Designing an antibody against programmed cell death protein 5

The target was programmed cell death protein 5 from Hyalella azteca.

Target sequence: MRSQAQQQEQQERETTKKSIIGQVLSQEAAARLNTICLAKPDKGKQLEAFIINLATSGRLMGKMSEPELISIVEQLNKQTSKNTKVKFDRRRAALDSDSD

Starting antibody Fv: VH: EVQLQESGPSLVKPSQTLSLTCSVTGDSLIFLVISWIRKFPGNKLEYMGYITFFGSTAYHPSLKSRISITRDTSKNQHYLQLSSVTTEDTATYYCANGLLNYWGEGTLVTVSA VL: DIVLTQSPATLSVTPGDSVSLSCRASQSVGINLHWYQQKSHESPRLLIKYRRYLESGIPSRFSGSGSGTDFTLSINSVETEDFGMYFCQQSKEEPSTFGGGTKLEIK

Co-folded model of the target and the binder:
Amino acid sequence: MRSQAQQQEQQERETTKKSIIGQVLSQEAAARLNTICLAKPDKGKQLEAFIINLATSGRLMGKMSEPELISIVEQLNKQTSKNTKVKFDRRRAALDSDSD
Amino acid sequence: EVQLQESGPSLVKPSQTLSLTCSVTGDSLIFLVISWIRKFPGNKLEYMGYITFFGSTAYHPSLKSRISITRDTSKNQHYLQLSSVTTEDTATYYCANGLLNYWGEGTLVTVSA
Amino acid sequence: DIVLTQSPATLSVTPGDSVSLSCRASQSVGINLHWYQQKSHESPRLLIKYRRYLESGIPSRFSGSGSGTDFTLSINSVETEDFGMYFCQQSKEEPSTFGGGTKLEIK
């Protein structure tokens, strides 16, 4: 019962994520994202999550072009080498005791 | 977190150009989209347009011939210009981010002779 | 332009009542429907994004549902701070548009 309700909620969240991606990407950008997902599935999932974060934080507007997607990929790669560790690496630190 | 503040004149004469500035502060300003929204007397909201992090703009079709949204990334300032104003342009003007989850305080602009 | 029609225009309730506010779009907006609250002398505040996702800091008594053309904002057990204007907004097509608003007022 609890597992079925959790599975239904997860399915709805996944459907919403796919709808957001389809709404914020141009056809050319979506094709590029699909190519990335096929060639590097883990990188593709990272990029999708990043795009959804941008959309839900008010940082995307209209349909993203392919050059804009490429610029985002380049920004993500640059920040991975320098600054983006805060979002991903600190999840483990945030699960430590909050008193310490 | 993003903080937004509008500034500019509160009174503009008909036929002049309304010019407003949105000053942006906070962390994480990368990929920021700035939107301009106005609220008319009678509580009607109109989405005027936006400028993306990449410099792309889009404008409400009814305003397209009179509106310009620009920015100066070195100052973290965004600008709204609306030319040839009439009394029907009297409204409270807001800047906000793209999803409209951060808003400035709004500034009332009255167009009157 | 996609027209959003909100109903009722005014809703008078007593604190503790549960209410539903309607937003109807002139054509499908998919999931791209968002809800805002605006109290007197304040800027609008985002409550619900993408029809159902609660914005951070918004009380759980607010919820949203619907898709396509018919959307509902629900407030379970209205509190005194909830009185004010409520607007829906679509982001599916440019120009983005707002509904005319529903005023939630004390009975």
């Amino acid at each position: 019962m609890r597992s079925q309700a959790q599975q239904q909620e997860q399915q709805e969240r996944e459907t919403t994520k796919k709808s957001i991606i389809g709404q914020v990407l141009s056809q050319e950008a979506a094709a590029r994202l699909n190519t990335i997902c096929l060639a590097k599935p883990d990188k593709g999932k990272q990029l999708e999550a990043f795009i959804i974060n941008l959309a839900t934080s008010g940082r995307l507007m209209g349909k993203m072009s392919e050059p804009e997607l490429i610029s985002i990929v380049e920004q993500l790669n640059k920040q991975t080498s320098k600054n983006t560790k805060v979002k991903f690496d600190r999840r483990r630190a945030a699960l430590d005791s909050d008193s310490d | 977190e993003v903080q937004l503040q509008e500034s500019g004149p509160s009174l503009v004469k008909p036929s002049q150009t309304l010019s407003l500035t949105c000053s942006v502060t906070g962390d994480s300003l990368i990929f920021l989209v700035i939107s301009w929204i106005r609220k008319f007397p009678g509580n009607k909201l109109e989405y005027m347009g936006y400028i993306t992090f990449f410099g792309s703009t889009a404008y409400h079709p009814s305003l397209k011939s009179r509106i310009s949204i620009t920015r100066d990334t070195s100052k973290n300032q965004h600008y709204l210009q609306l030319s040839s104003v009439t009394t029907e342009d009297t409204a409270t003007y807001y800047c906000a981010n793209g999803l409209l989850n951060y808003w400035g305080e709004g500034t009332l602009v009255t167009v009157s002779a | 332009d996609i027209v959003l029609t909100q109903s009722p225009a005014t809703l008078s309730v007593t604190p503790g009542d549960s209410v539903s506010l309607s937003c109807r779009a002139s054509q499908s907006v998919g999931i791209n429907l968002h809800w805002y609250q605006q109290k007197s002398h304040e800027s609008p505040r985002l409550l619900i994004k993408y029809r159902r996702y609660l914005e951070s800091g918004i009380p759980s008594r607010f919820s949203g549902s619907g898709s396509g053309t018919d959307f509902t904002l629900s407030i379970n057990s209205v509190e005194t701070e909830d009185f004010g204007m409520y607007f829906c907004q679509q982001s599916k097509e440019e120009p983005s548009t707002f509904g005319g608003g529903t005023k939630l007022e004390i009975k």

All structures and binding effects here are computed predictions, not measurements.

The first variant carried light Tyr53Ser (numbered sequentially along each chain). This CDR-L2 tyrosine lay against the target's Thr16 and hydrogen-bonded to it. Introduced into the starting design, the replacement produced no net change in predicted binding. Serine made no lasting contact, and heavy Leu99 and light Tyr50 lost their hold on target Thr56 and Ile20. The tyrosine seemed dispensable, but the starting design remained the current lead.

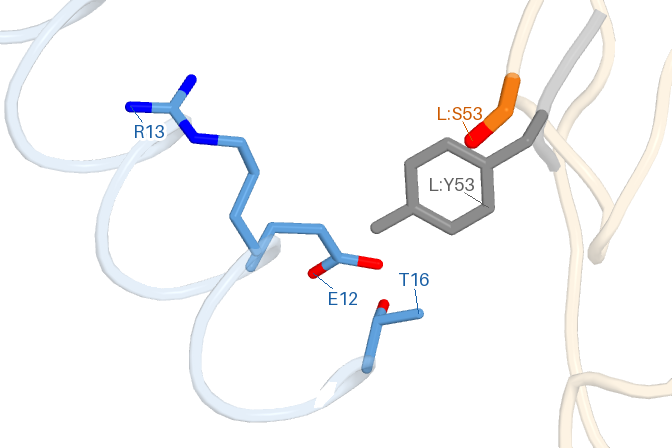
Light Tyr53Ser near target Glu12, Arg13 and Thr16, with the old side chain gray, the new one orange and target residues blue. Throughout, dashed lines are the polar contacts of just the one model drawn; a bond that most other predictions lack is treated as absent in the text.

Next came heavy Ser35Asn, at a CDR-H1 position with no steady target contact. It hurt predicted binding badly, leaving no reliable model of the complex. Lost contacts cannot explain this, though the larger asparagine may have crowded the antibody's own interior.

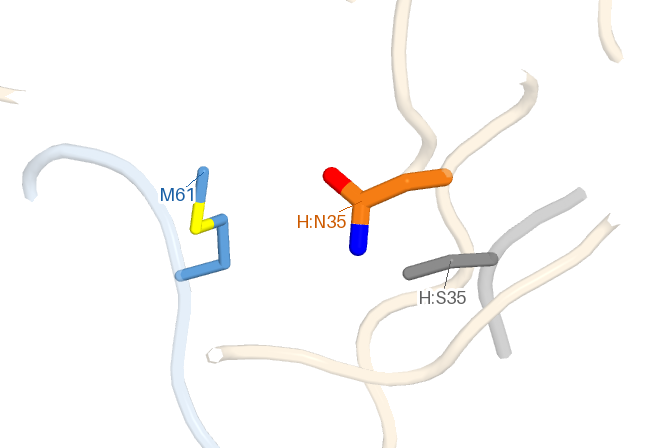
Heavy Ser35Asn, shown with target Met61.

Heavy Ser28Trp/Phe54His altered two loops. In CDR-H1, the backbone of Ser28 hydrogen-bonded to target Arg59, while in CDR-H2, Phe54 rested on target Glu68, Ser71 and Ile72. With both applied, expected binding was sharply reduced, and the binding pose became uncertain. Tryptophan's bulk or histidine's polarity could have been responsible, but neither was tested alone.

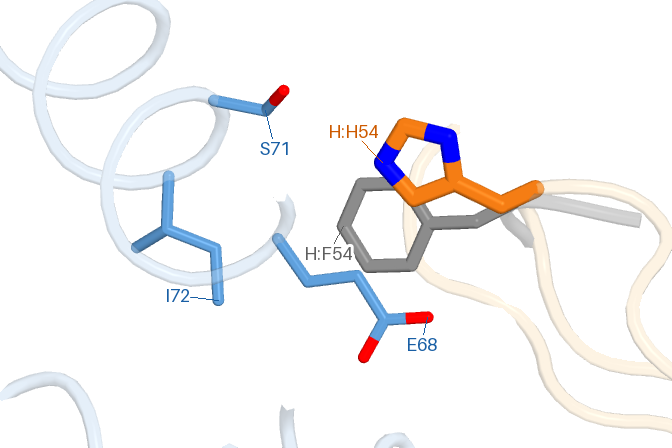
Heavy Phe54His overlaid on the earlier design's pose, with target Glu68, Ser71 and Ile72.

Heavy Gly98Ala added a methyl group where CDR-H3 formed a backbone-to-backbone hydrogen bond with target Gly58. It produced a large loss in predicted binding, with no trustworthy pose. So close an approach may leave no room for a side chain, or may need a backbone shape that glycine adopts most easily.

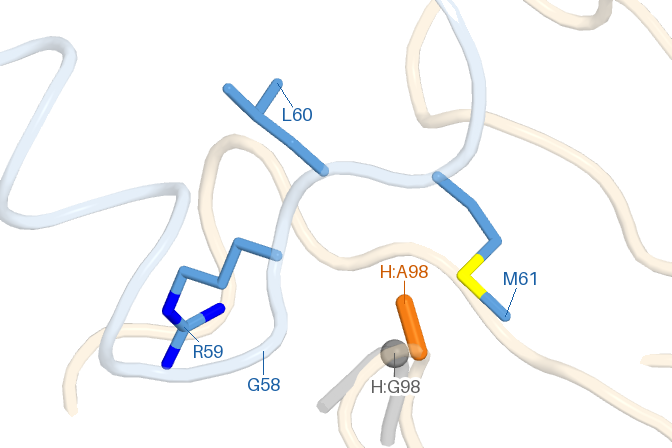
Heavy Gly98Ala beside target Gly58, Arg59, Leu60 and Met61.

Also in CDR-H3, heavy Asn101Gln lengthened a side chain that only grazed target Ser57. It helped predicted binding, and this variant became the current lead. Glutamine kept the same amide chemistry and the same faint touch on Ser57, so the contacts did not explain the gain.

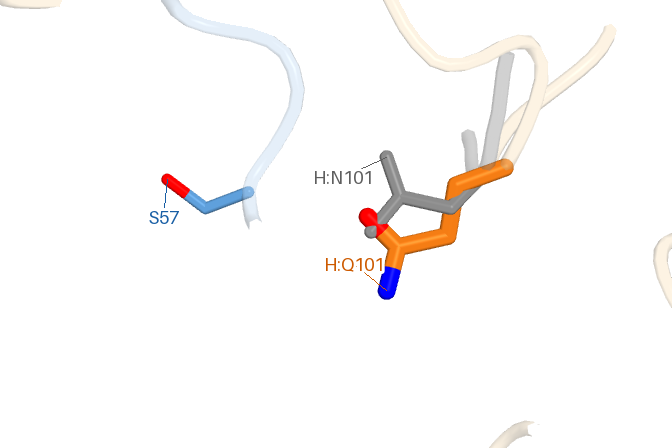
Heavy Asn101Gln near target Ser57.

Heavy Phe31Gln replaced a CDR-H1 ring nestled among target Phe50, Leu54, Arg59, Ile72 and Gln75. With it applied, modeled binding was greatly reduced, and the antibody could not be placed with confidence. A flexible, polar amide was probably a poor substitute for an aromatic ring in this largely hydrophobic pocket.

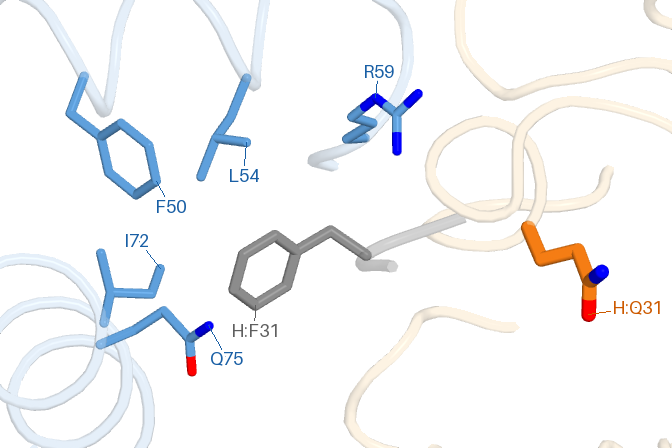
Heavy Phe31Gln overlaid on the earlier design's pose, with target Phe50, Leu54, Arg59, Ile72 and Gln75.

Heavy Ser56Arg changed a CDR-H2 serine that hydrogen-bonded to target Glu68. Introduced into the current lead, it produced a gain in predicted binding and was carried forward. Arginine formed a salt bridge with Glu68 and a hydrogen bond to the backbone of target Met61, while heavy Ser28 gained a side-chain hydrogen bond to Arg59. Length and positive charge likely let arginine engage both the acidic helix residue and the neighboring loop.

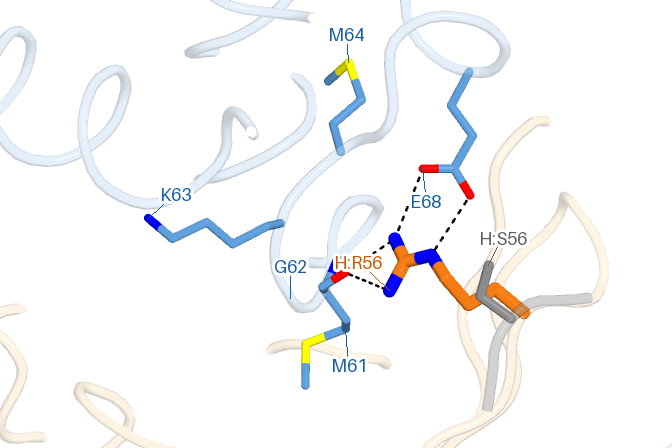
Heavy Ser56Arg with target Met61, Gly62, Lys63, Met64 and Glu68.

The next variant combined heavy Thr52Ser/light Tyr53Phe. Thr52, in CDR-H2, brushed target Met61 and Glu68, while Tyr53 now lay against Arg13 and Thr16, still hydrogen-bonding to the latter. The pair hurt predicted binding severely. Ser52 brushed only Glu68, and Phe53 kept only nonpolar contact with Thr16. The earlier tolerance of serine at light 53 cast some suspicion on losing the threonine's methyl group, but the two effects were not separated.

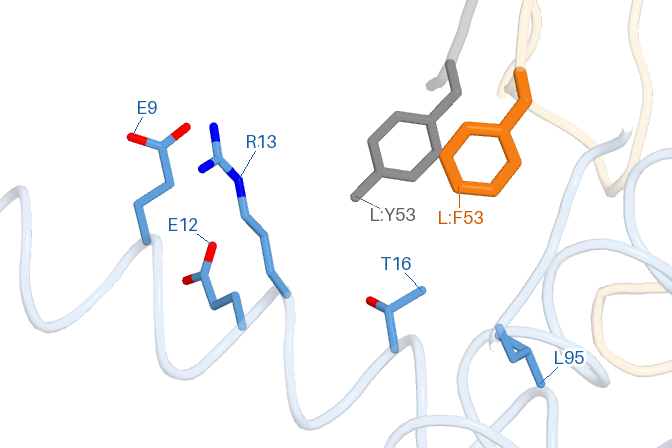
Light Tyr53Phe with target Glu9, Glu12, Arg13, Thr16 and Leu95.

Light Gly30Asp put a charge at a CDR-L1 position that made no consistent contact. With it applied, predicted binding was roughly maintained, and the current lead stood. Aspartate only skimmed target Gln23, and heavy Ser28 lost its side-chain bond to Arg59. The position was probably too peripheral to offer much.

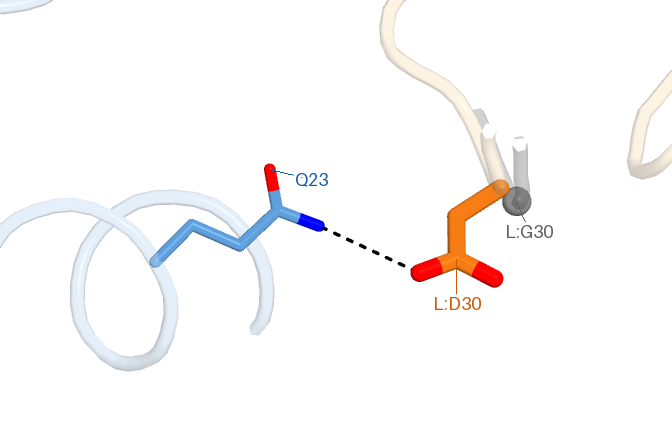
Light Gly30Asp near target Gln23.

Heavy Arg56Phe put an aromatic ring in place of the arginine linking target Glu68 and the Met61 backbone. It produced a steep loss in computed binding, and no convincing pose emerged. Phenylalanine can supply neither a salt bridge nor a side-chain hydrogen bond, which likely made it a poor match for this polar spot.

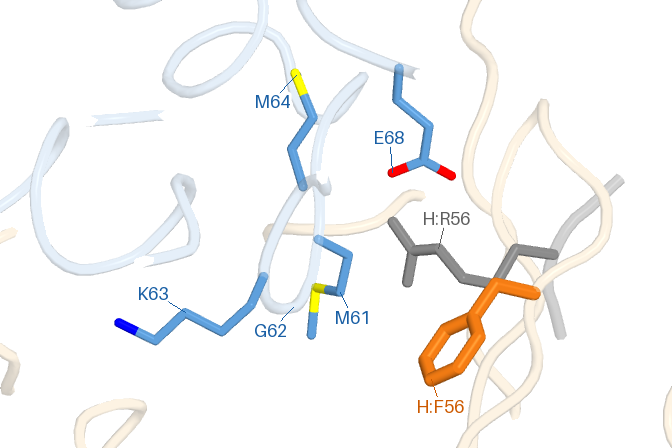
Heavy Arg56Phe with target Met61, Gly62, Lys63, Met64 and Glu68.

Heavy Phe31Leu returned to the ring held by target Phe50, Leu54, Arg59, Ile72 and Gln75. It hurt predicted binding, though less drastically than glutamine had. Leucine still met Leu54 and Arg59 but fell short of the others, and heavy Phe54 lost contact with Ser71. Hydrophobicity apparently went only part of the way, with the ring's size and shape also needed to fill the pocket.

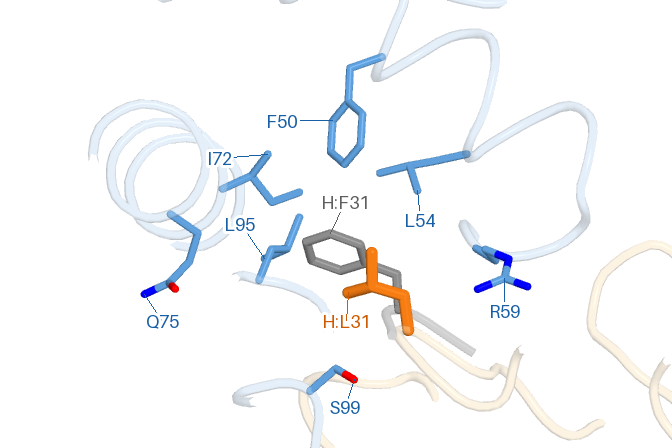
Heavy Phe31Leu among target Phe50, Leu54, Arg59, Ile72 and Gln75.

Heavy Ser28Asp changed a serine bonded to target Arg59 through both backbone and side chain. With it applied, expected binding stayed about level, so the current lead was kept. Aspartate retained the backbone bond and formed a salt bridge with Arg59, while light Tyr53 lost contact with Arg13. An exposed charge pair may gain little over the hydrogen bond it replaces, since both partners must shed water.

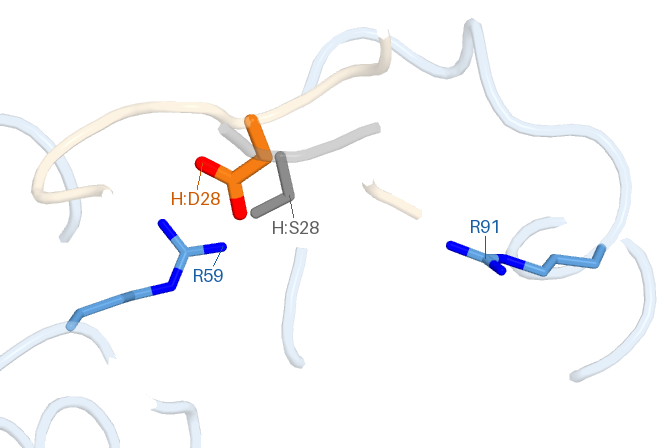
Heavy Ser28Asp with target Arg59 and Arg91.

Heavy Arg56Ile offered a branched, nonpolar side chain in place of the link to target Glu68 and Met61. It produced a large loss in predicted binding. Isoleucine made only glancing contact with Glu68, and light Tyr53 again left Arg13. Taken with serine, arginine and phenylalanine, this suggested that the position needs a hydrogen-bond donor, preferably a charged one.

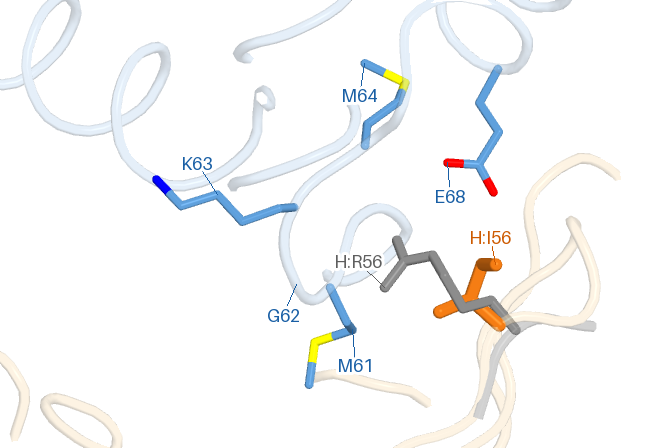
Heavy Arg56Ile with target Met61, Gly62, Lys63, Met64 and Glu68.

Heavy Ser28Asp/light Asn32Phe changed the serine bonded to target Arg59 along with a CDR-L1 asparagine that hydrogen-bonded to target Gln23. The combination helped predicted binding and became the current lead. Phe32 spread across target Ser19, Ile20 and Gln23, and light Tyr50 gained contact with Thr56. Asp28 kept only the backbone bond to Arg59. Since Ser28Asp alone had been neutral, the gain probably came from the ring covering more of the helix than asparagine could.

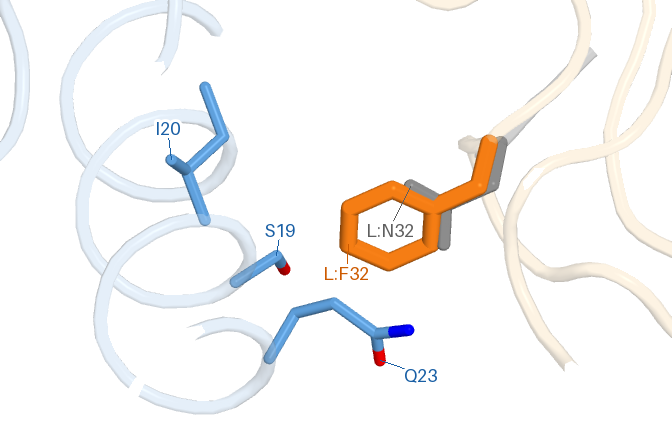
Light Asn32Phe beside target Ser19, Ile20 and Gln23.

In heavy Ala58Gly/light Lys92Phe, the CDR-H2 alanine had no regular target contact, and the CDR-L3 lysine bonded to target Gln23 through its backbone. With both applied, modeled binding was essentially maintained, and neither was adopted. Gly58 stayed clear of the target, and Phe92 kept the backbone bond, although light Ser91 lost its own to Gln23. A bond made by the backbone plausibly tolerates very different side chains.

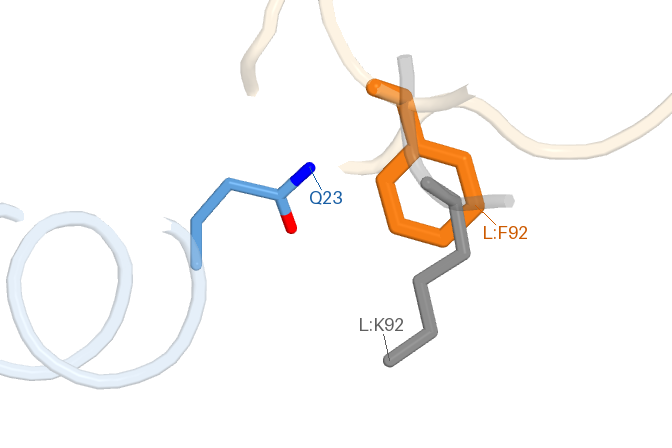
Light Lys92Phe near target Gln23.

Heavy Leu99Asp replaced a CDR-H3 leucine that leaned on target Thr56. Introduced into the current lead, it produced no net change in predicted binding and was not kept. Aspartate lay against target Ser57 and Gly58 instead. Light Tyr53 traded its packing against Thr16 for target Leu95, and heavy Val33 lost Leu60. These rearrangements may have roughly canceled.

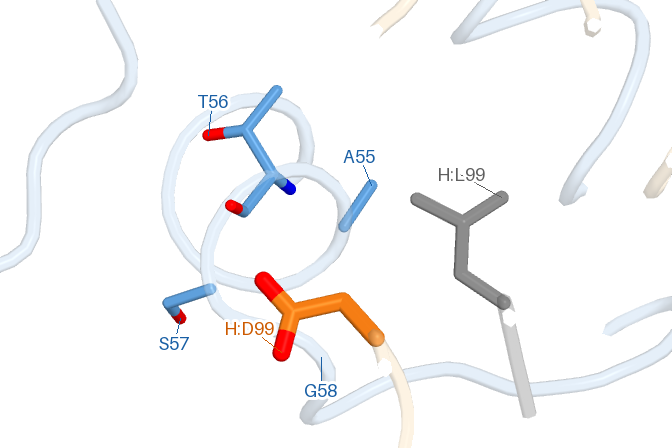
Heavy Leu99Asp with target Ala55, Thr56, Ser57 and Gly58.

The best design overall carried heavy Ser28Asp/Ser56Arg/Asn101Gln and light Asn32Phe. It was predicted to bind far better than the starting antibody, with a confidently modeled interface.

Final design: VH: EVQLQESGPSLVKPSQTLSLTCSVTGDDLIFLVISWIRKFPGNKLEYMGYITFFGRTAYHPSLKSRISITRDTSKNQHYLQLSSVTTEDTATYYCANGLLQYWGEGTLVTVSA VL: DIVLTQSPATLSVTPGDSVSLSCRASQSVGIFLHWYQQKSHESPRLLIKYRRYLESGIPSRFSGSGSGTDFTLSINSVETEDFGMYFCQQSKEEPSTFGGGTKLEIK

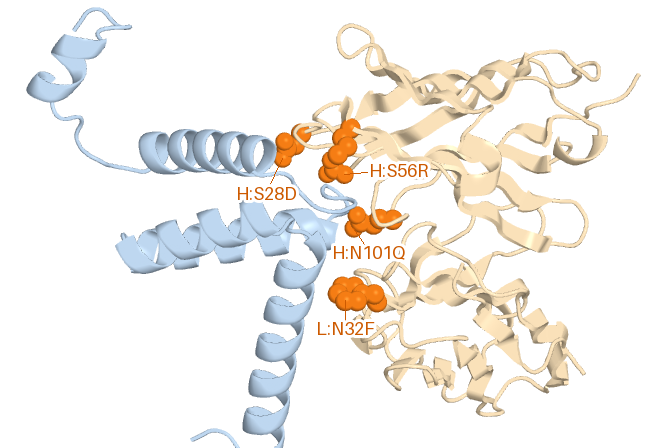
The final complex, with the target pale blue, the antibody pale orange and side chains that differ from the start as orange spheres.

For this target, the predictions favor a heavy chain fitted closely around the Gly58 to Met61 loop and its flanking helices. They favor phenylalanine at heavy 31 to fill the pocket by target Phe50, Leu54 and Ile72, arginine at heavy 56 to link Glu68 with the Met61 backbone, and glycine at heavy 98 against Gly58. Glutamine at heavy 101 was preferred for unclear reasons. On the light chain, they favor an aromatic ring at 32 over target Ser19, Ile20 and Gln23. Light Arg51 and Arg52 also formed salt bridges with target Glu12 and Glu9, though neither was varied.

The predictions argue against a smaller or polar residue at heavy 31, a hydrophobic one at heavy 56, and added bulk at heavy 35 or 98. Heavy Thr52 and Phe54 are safest retained, although each was changed only in combination. Heavy 99 and light 30 and 92 appeared more forgiving, but the replacements tried there brought no predicted gain.